# A helical minibinder for a Streptomyces DUF6415 protein

A histidine sits in the middle of a helical face on our target, a DUF6415 family natural product biosynthesis protein from Streptomyces. An 85-residue minibinder lays its second helix across it. Every structure and outcome here is computed, with no binding measurements behind them.

The target sequence: MQDVAIALGLADMAPTGPTTRDVITRLRAHIEASLDGADRFVLTVPRTAHRRYIVSETIQHARSLIAAPVDQGDPAARLRLLAKAADHLSQYAQAYSIRRDGL

The starting binder: MEDVYEKAREIAKLYERLAKRFLKFKEENPEDFEEDREEYIQQLDLYEEHFEFFLGKAKKKGGVDEEELKKYRKMMRRFQREFAQ

Predicted complex (target, then binder):
Amino acid sequence: MQDVAIALGLADMAPTGPTTRDVITRLRAHIEASLDGADRFVLTVPRTAHRRYIVSETIQHARSLIAAPVDQGDPAARLRLLAKAADHLSQYAQAYSIRRDGL
Amino acid sequence: MEDVYEKAREIAKLYERLAKRFLKFKEENPEDFEEDREEYIQQLDLYEEHFEFFLGKAKKKGGVDEEELKKYRKMMRRFQREFAQ
């Protein structure tokens, strides 16, 4: 995902201002857009498999990151947190799409 | 405002809970663990990044229990070594 790479690059440059705000907004939107696919991916994982716990915990964590305001934190740290969470969720949503298509 | 270090503490405890569960899975199902090794590491890395975010804010305010912090970081490094094997 392009915005993840942009965010990690921006974090290395100690960014402030409207560009950083725009990337943060897009990352939050990416997380929100990926939640449905990630939730569906969880349902494809056997209930007793320990991977299901991993995926479920990651989704819960990402939800908490976008539910709570992190506006007062260091912008580089905010970018890294959101980028890593968005990357995780997009991987799960993509994994669901691949499983569905590869029937 | 004064809850920042408490948030870092909560995340460190969540890290430990998850890492213990993952270590148990690794011990019981080493082939399954190896298949998803990167995913386990990524999840713990996300929690560690979150812990460091709140810890950085707490240090600016001076509300850090240094002995407790030392224990949390030692715990995280120990699990990271376990999963590197």
């Amino acid at each position: 995902m392009q915005d993840v790479a942009i965010a990690l690059g921006l974090a290395d440059m100690a960014p402030t201002g409207p560009t950083t705000r725009d990337v943060i907004t897009r990352l939050r939107a990416h997380i929100e857009a990926s939640l449905d696919g990630a939730d569906r991916f969880v349902l494809t994982v056997p209930r007793t498999a320990h991977r299901r716990y991993i995926v479920s915990e990651t989704i819960q964590h990402a939800r908490s990151l976008i539910a709570a305001p992190v506006d007062q934190g260091d912008p580089a740290a905010r970018l890294r947190l959101l980028a890593k969470a968005a990357d995780h969720l997009s991987q799960y949503a993509q994994a669901y799409s691949i499983r569905r298509d590869g029937l | 405002m004064e809850d920042v270090y408490e948030k870092a503490r909560e995340i460190a405890k969540l890290y430990e809970r998850l890492a213990k569960r993952f270590l148990k899975f690794k011990e019981e199902n080493p082939e399954d663990f190896e298949e998803d090794r990167e995913e386990y590491i990524q999840q713990l890395d996300l929690y560690e990044e979150h812990f460091e975010f709140f810890l950085g804010k707490a240090k600016k305010k001076g509300g850090v229990d240094e002995e407790e912090l030392k224990k949390y970081r030692k715990m995280m490094r120990r699990f990271q070594r376990e999963f590197a094997q």

That histidine is the target's His61. Replacements are always in the binder, and each mutant is compared with the running best, initially the starting design.

## Along the second helix

Is Asp36→Ser + Glu39→Gln predicted to strengthen or weaken binding? Both acids form salt bridges with target Arg51, and Glu39 also hydrogen-bonds to target Tyr92. It is predicted to weaken it, leaving no reliable pose. Removing both charges beside the arginine may be responsible.

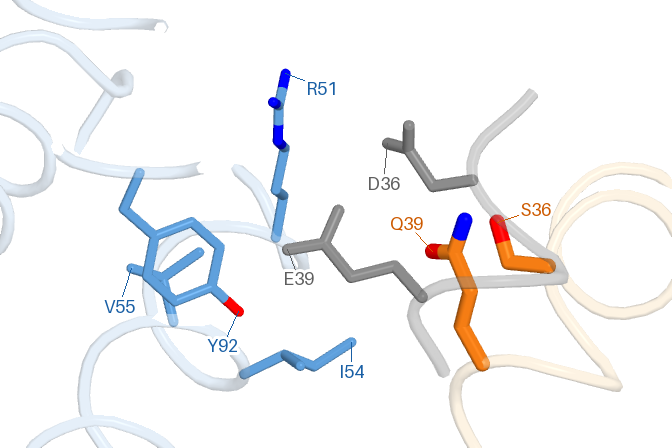
Asp36→Ser + Glu39→Gln near target Arg51 and Tyr92, with old side chains gray, new ones orange and target residues blue. These views use one predicted model apiece and draw its polar contacts as dashes; the text goes by what most predictions agree on, which may be fewer bonds.

Does modelled binding survive Tyr40→Thr + Tyr47→Leu intact? Tyr40 touches target His50 and Ile54, and Tyr47 lies against target His61. Yes, intact. Threonine only grazes Ile54, while leucine keeps the His61 contact, so neither ring seems essential here.

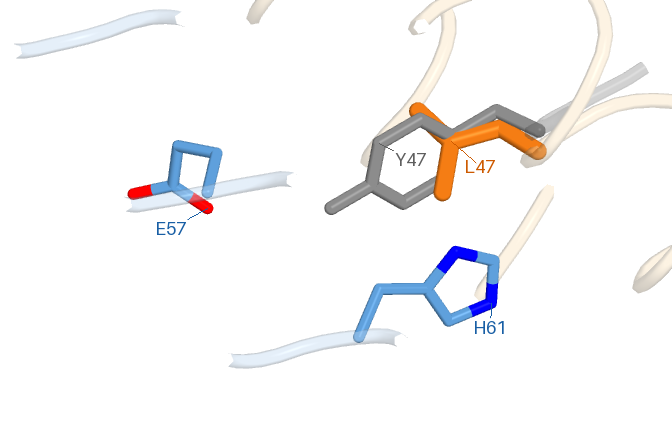
Tyr47→Leu beside target Glu57 and His61.

How would Glu39→Gln + Leu46→Tyr change engagement? Glu39 pairs with target Arg51, and Leu46 nestles among target His61, Lys84 and Ala85. Predicted engagement weakens, and the pose becomes uncertain. Tyrosine may crowd the leucine's niche, though the glutamine could also contribute.

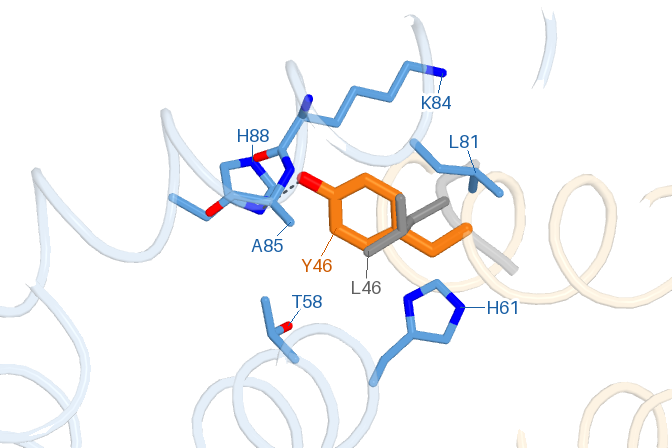
Leu46→Tyr among target His61, Leu81, Lys84 and Ala85.

Would Asp32→Gly + Lys57→His leave binding unaffected? Asp32 has no steady contact, and Lys57 just brushes target Gln72. Yes, predicted binding is essentially unaffected. The histidine skims target Gln72 and Gly73, so both positions remain peripheral.

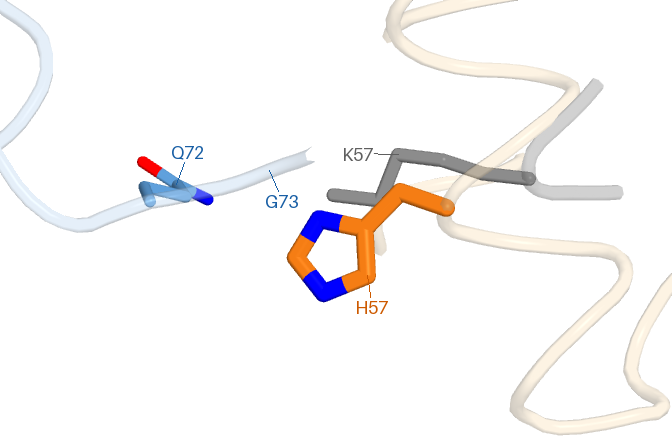
Lys57→His near target Gln72 and Gly73.

Should Tyr40→His + Phe53→Tyr strengthen or weaken binding? Tyr40 hydrogen-bonds to target His50, and Phe53 rests on target Gly73, Ala77 and Leu81. Neither; predicted binding stays about the same. Histidine keeps the hydrogen bond and tyrosine covers target Ala77, Arg78 and Leu81, so each seems to inherit the old job.

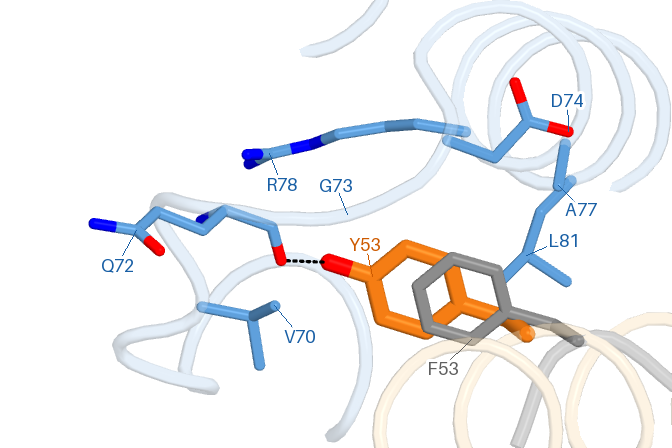
Phe53→Tyr beside target Ala77, Arg78 and Leu81.

Does binding survive Tyr47→Asn + His50→Leu? Both old residues meet target His61, the binder's His50 through a hydrogen bond, and that histidine also touches target Leu65 and Leu81. No, it is predicted to weaken, with no dependable placement. Leucine cannot make that bond and asparagine offers little packing surface; either could matter.

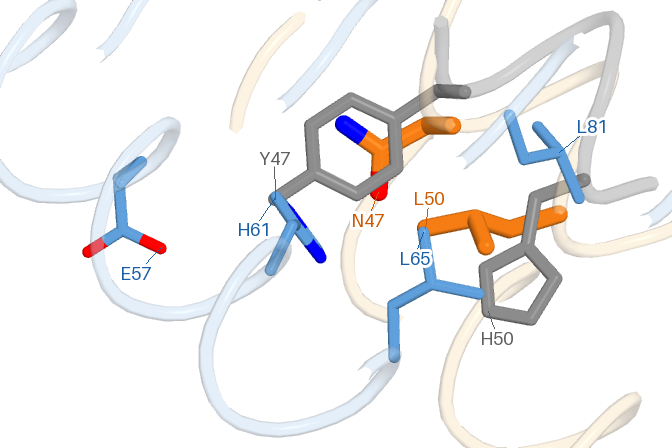
Tyr47→Asn + His50→Leu around target Glu57, His61, Leu65 and Leu81.

## The first helix and the central patch

How would Phe25→Val + Asp36→Asn change engagement? Phe25 leans on target His50, and Asp36 pairs with target Arg51. Predicted engagement strengthens, and this becomes the running best. Valine retains the His50 contact, asparagine hydrogen-bonds to Arg51, and binder Arg21, Lys24 and Glu28 now reach that target histidine too. The smaller valine may let them approach, though neither replacement is tested alone.

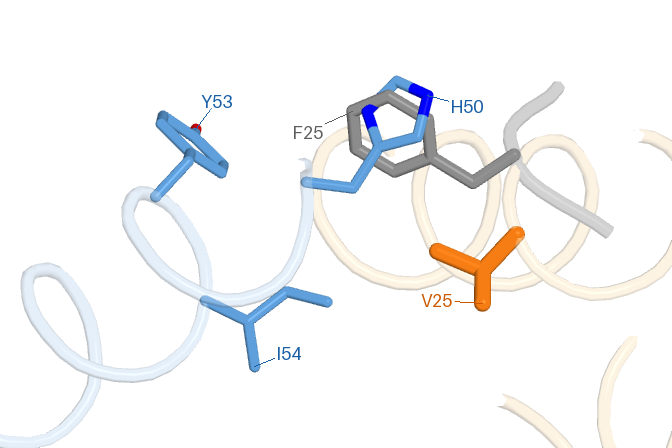
Phe25→Val beside target His50, Tyr53 and Ile54.

Would Leu14→His + His50→Asn leave binding unaffected? Leu14 grazes target Glu57, while the binder's His50 bonds to target His61 and touches two target leucines. No, predicted binding drops sharply and no clear pose emerges. Asparagine can hydrogen-bond but may lack the ring's reach and packing surface.

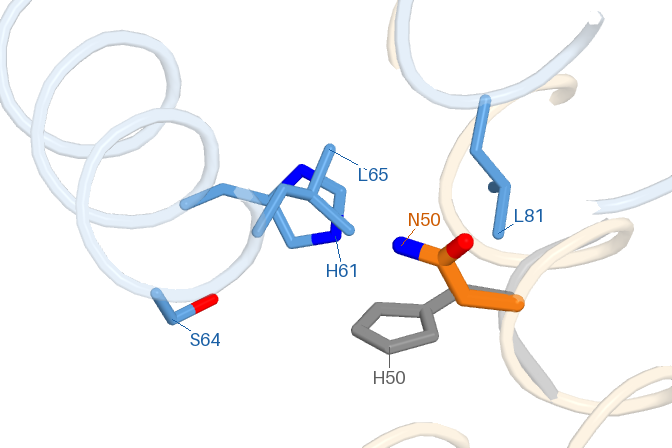
His50→Asn, laid onto the earlier pose, near target His61, Leu65 and Leu81.

Should Leu18→Pro + Arg21→Lys strengthen or weaken binding? Leu18 sits on target Ile54, and Arg21 spans target His50, Tyr53 and Ile54. It is predicted to weaken it greatly, with no trustworthy pose. Proline may disrupt the first helix, and lysine lacks arginine's flat tip.

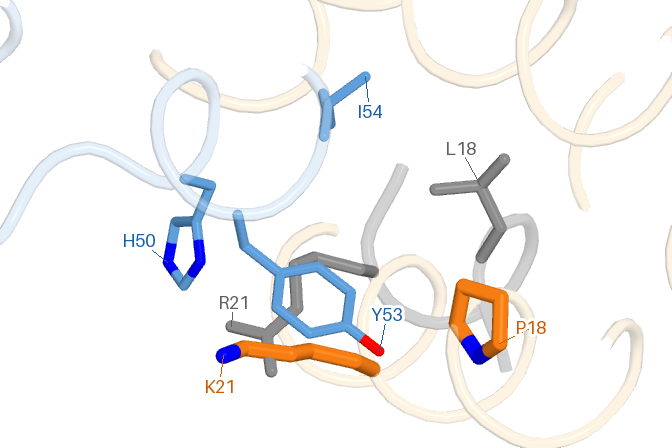
Leu18→Pro + Arg21→Lys facing target His50, Tyr53 and Ile54.

Does binding survive Arg21→Lys + Glu49→Ile? Arg21 hydrogen-bonds to target His50, and Glu49 forms salt bridges with target Arg80 and Lys84. No, modelled binding weakens severely and the placement is unresolved. Isoleucine cannot balance those positive charges, though the lysine replacement remains a suspect too.

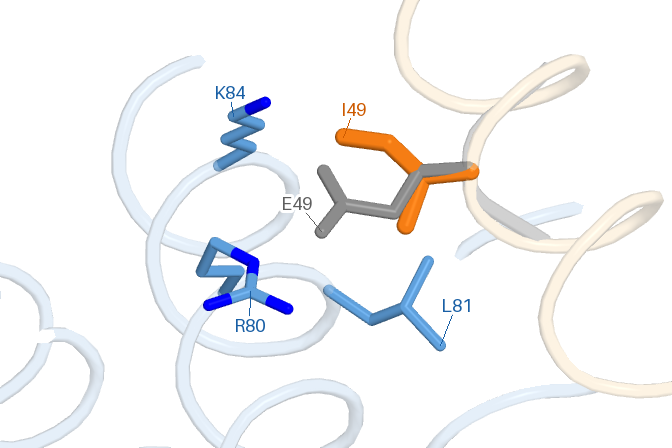
Glu49→Ile, laid onto the earlier pose, near target Arg80, Leu81 and Lys84.

How would Gln42→Thr + His50→Trp change engagement? Gln42 brushes target His88, and the binder's His50 fits among target His61, Leu65 and Leu81. Predicted engagement is far weaker, with no settled pose. Tryptophan is probably too large for the histidine's space.

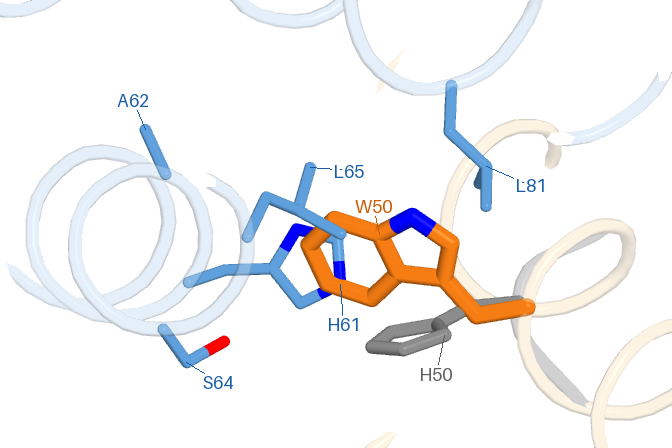
His50→Trp, laid onto the earlier pose, among target His61, Leu65 and Leu81.

Would Glu39→Ile + Leu46→Val leave binding unaffected? Glu39 bonds to target Arg51 and Tyr92, while Leu46 contacts target His61, Leu81, Lys84 and Ala85. No, predicted binding falls steeply, leaving the arrangement in doubt. Valine may underfill the niche, and both new residues are β-branched, which helices tend to disfavor.

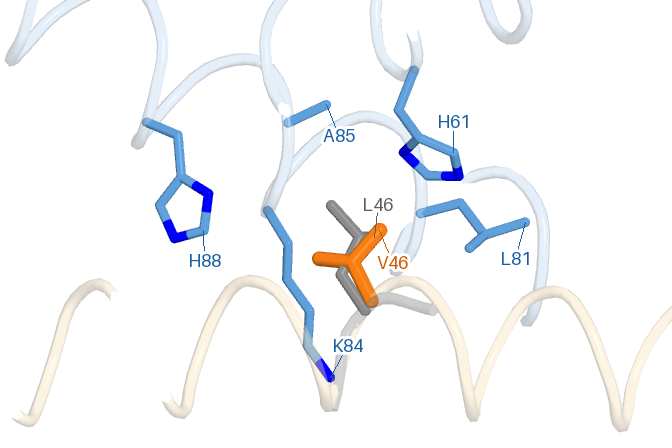
Leu46→Val, laid onto the earlier pose, among target His61, Leu81, Lys84 and Ala85.

## The margins and the target's Ile54

Should Lys7→Gln + Leu14→Gln strengthen or weaken binding? Lys7 has no steady contact, and Leu14 only skims target Glu57. It is predicted to strengthen it, and both replacements join the running best. Neither glutamine holds the target, although binder Gln42 now settles against target His88. The contacts do not really explain the gain.

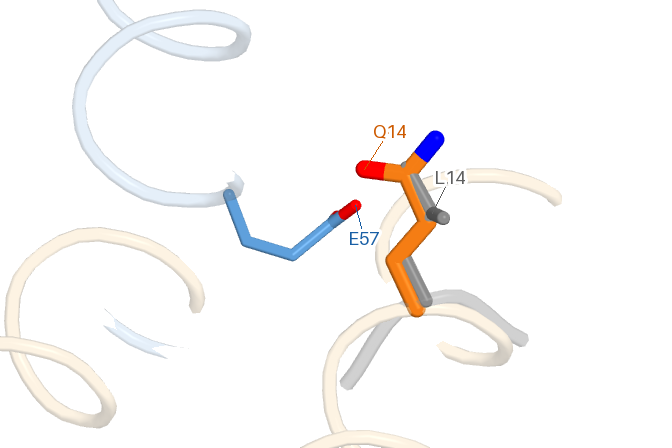
Leu14→Gln near target Glu57.

Does binding survive Met1→Ser + Tyr40→Ala? Met1 makes no lasting contact, and Tyr40 covers target Ile54. No, it weakens in the prediction. Alanine scarcely reaches Ile54, and despite new contacts elsewhere, binder Leu18 loses Ile54 and Arg21 loses target His50. Threonine and histidine were tolerated at 40 earlier, so alanine may simply be too small to support this region.

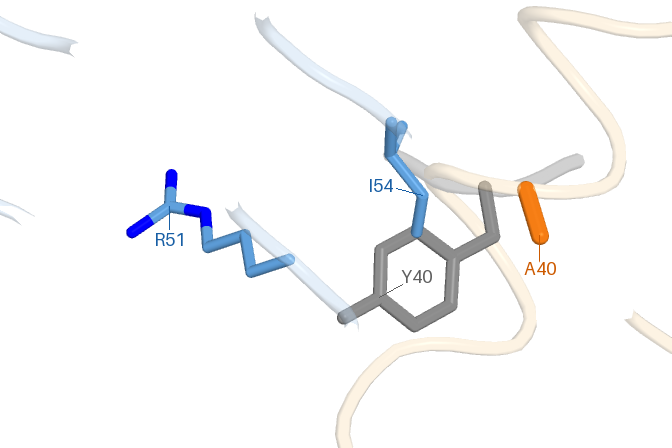
Tyr40→Ala near target Arg51 and Ile54.

## The target's loop and the second helix

How would Phe53→Asp + Phe79→Leu change engagement? Phe53 lies on target Gly73, Ala77 and Leu81, while Phe79, in the third helix, has no steady target contact. Predicted engagement weakens greatly, and no convincing pose remains. The cause could be lost packing at the interface or a disturbance within the binder.

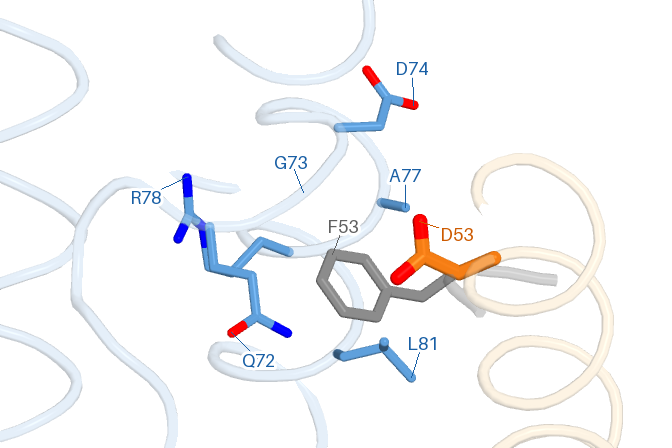
Phe53→Asp near target Gly73, Asp74, Ala77 and Leu81.

Would Gln43→Arg + Leu46→Phe leave binding unaffected? Gln43 hydrogen-bonds to target Thr58 and the backbone of target Ile54, and Leu46 fills the niche beside target His61. No, predicted binding drops a long way, without a reliable pose. Both replacements add bulk where the fit is probably close already.

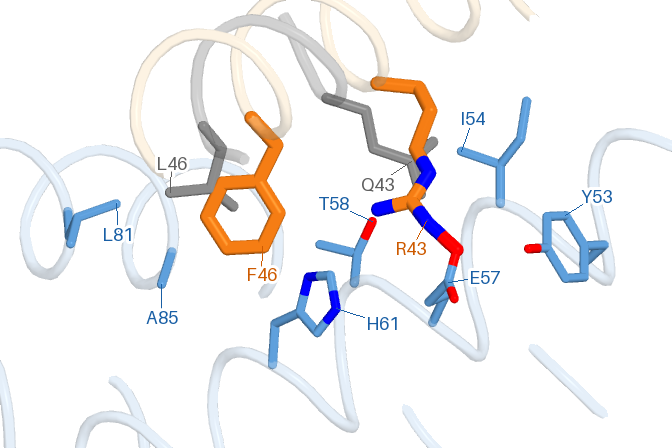
Gln43→Arg + Leu46→Phe near target Ile54, Thr58, His61 and Leu81.

Should Glu39→Pro + Phe53→Asp strengthen or weaken binding? Glu39 holds target Arg51 and Tyr92, and Phe53 covers target Gly73, Ala77 and Leu81. It is predicted to strengthen it greatly, making this the running best. Proline rests on target Ile54, while aspartate hydrogen-bonds to the loop backbone at target Asp74 and still touches Ala77. Binder Arg17 gains a salt bridge to target Glu57 and the backbone of binder Glu35 bonds to Arg51, while binder Arg21 releases target His50.

These shifts suggest that the binder reseats itself. The same aspartate fared badly alongside Phe79→Leu, so context appears to matter, and neither replacement can take sole credit.

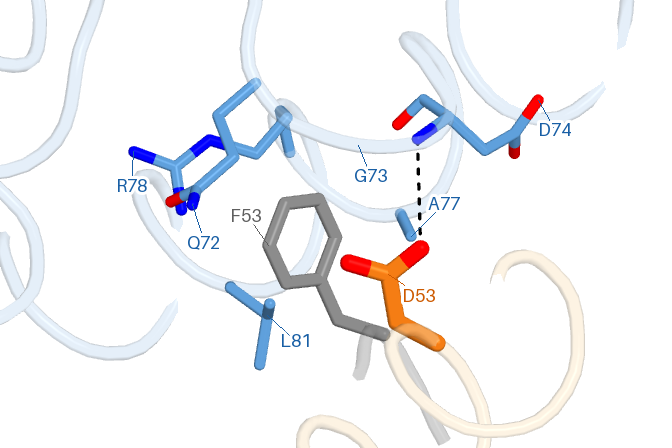
Phe53→Asp beside target Asp74 and Ala77.

Does binding survive Gln43→Ile + Asp53→Arg? Gln43 now hydrogen-bonds to target Thr58 and His61, and Asp53 to the target's loop backbone. No, it is predicted to weaken drastically, with the placement uncertain. Isoleucine has no side-chain hydrogen bonds to offer, and arginine reverses the charge beside the loop; either could be costly.

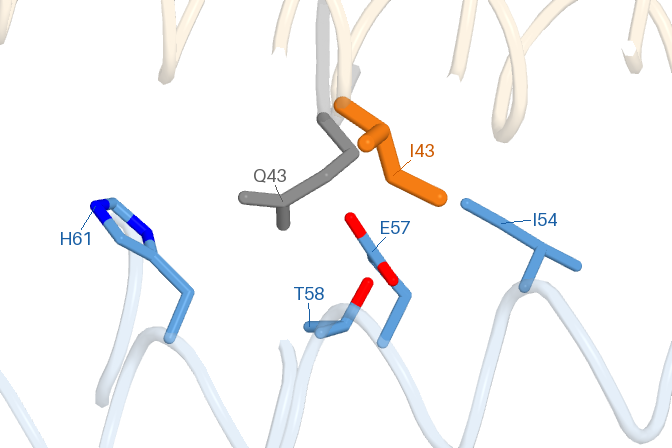
Gln43→Ile, laid onto the earlier pose, near target Ile54, Thr58 and His61.

How would Val4→Pro + Tyr47→Met change engagement? Val4 has no steady contact, while Tyr47 hydrogen-bonds to target Glu57 and lies against target His61. Predicted engagement is much weaker, with no well-defined pose. Methionine loses the hydroxyl, but leucine was tolerated here in an earlier background, so proline disturbing the first helix is also plausible.

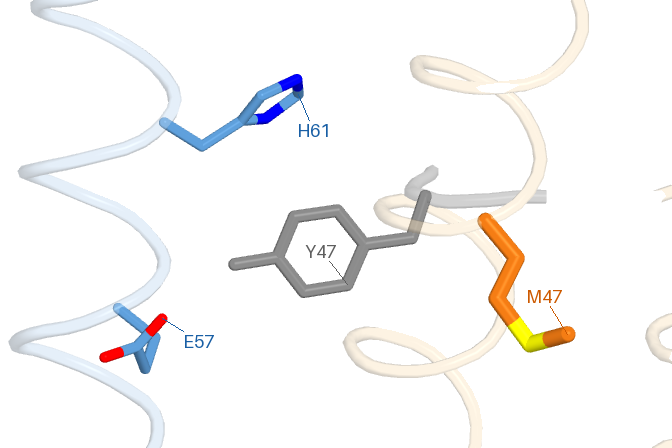
Tyr47→Met beside target Glu57 and His61.

## What this target asks of a binder

The best design overall carries Lys7→Gln + Leu14→Gln + Phe25→Val + Asp36→Asn + Glu39→Pro + Phe53→Asp. It has a confidently modelled interface and is predicted to bind far better than the start.

Its sequence: MEDVYEQAREIAKQYERLAKRFLKVKEENPEDFEENREPYIQQLDLYEEHFEDFLGKAKKKGGVDEEELKKYRKMMRRFQREFAQ

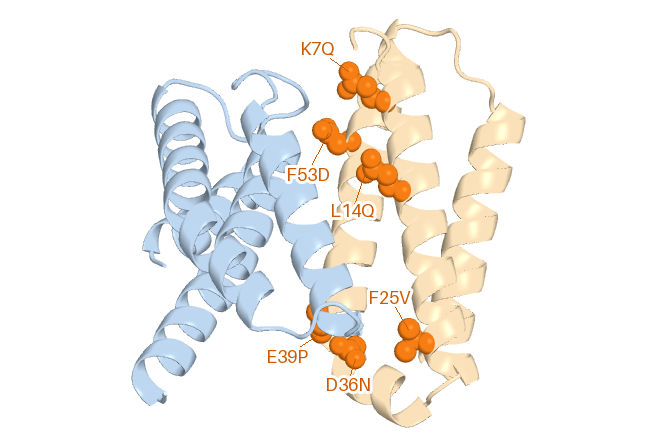
The final complex, with the target pale blue, the binder pale orange and side chains that differ from the start as orange spheres.

The predictions favor a close fit around target His61. On the binder, that means glutamine at 43 and histidine at 50 for hydrogen bonds, leucine at 46 for packing, and tyrosine at 47, which also reaches target Glu57. Every mutant altering 43, 46 or 50 fares worse, although each carries a second replacement.

Around that center, they favor binder Leu18, Pro39 and Tyr40 covering target Ile54, Arg21 against target Tyr53, and a compact Val25 against target His50. Binder Arg17 and Glu49 supply opposite charges to target Glu57 and Lys84. Position 53 accepts an aromatic ring, but the best prediction pairs aspartate there with proline at 39.

The predictions argue against resizing Leu46 or the binder's His50, putting bulky or nonpolar residues at 43, trimming position 40 to alanine, removing the charge at 49, and placing proline in the first helix.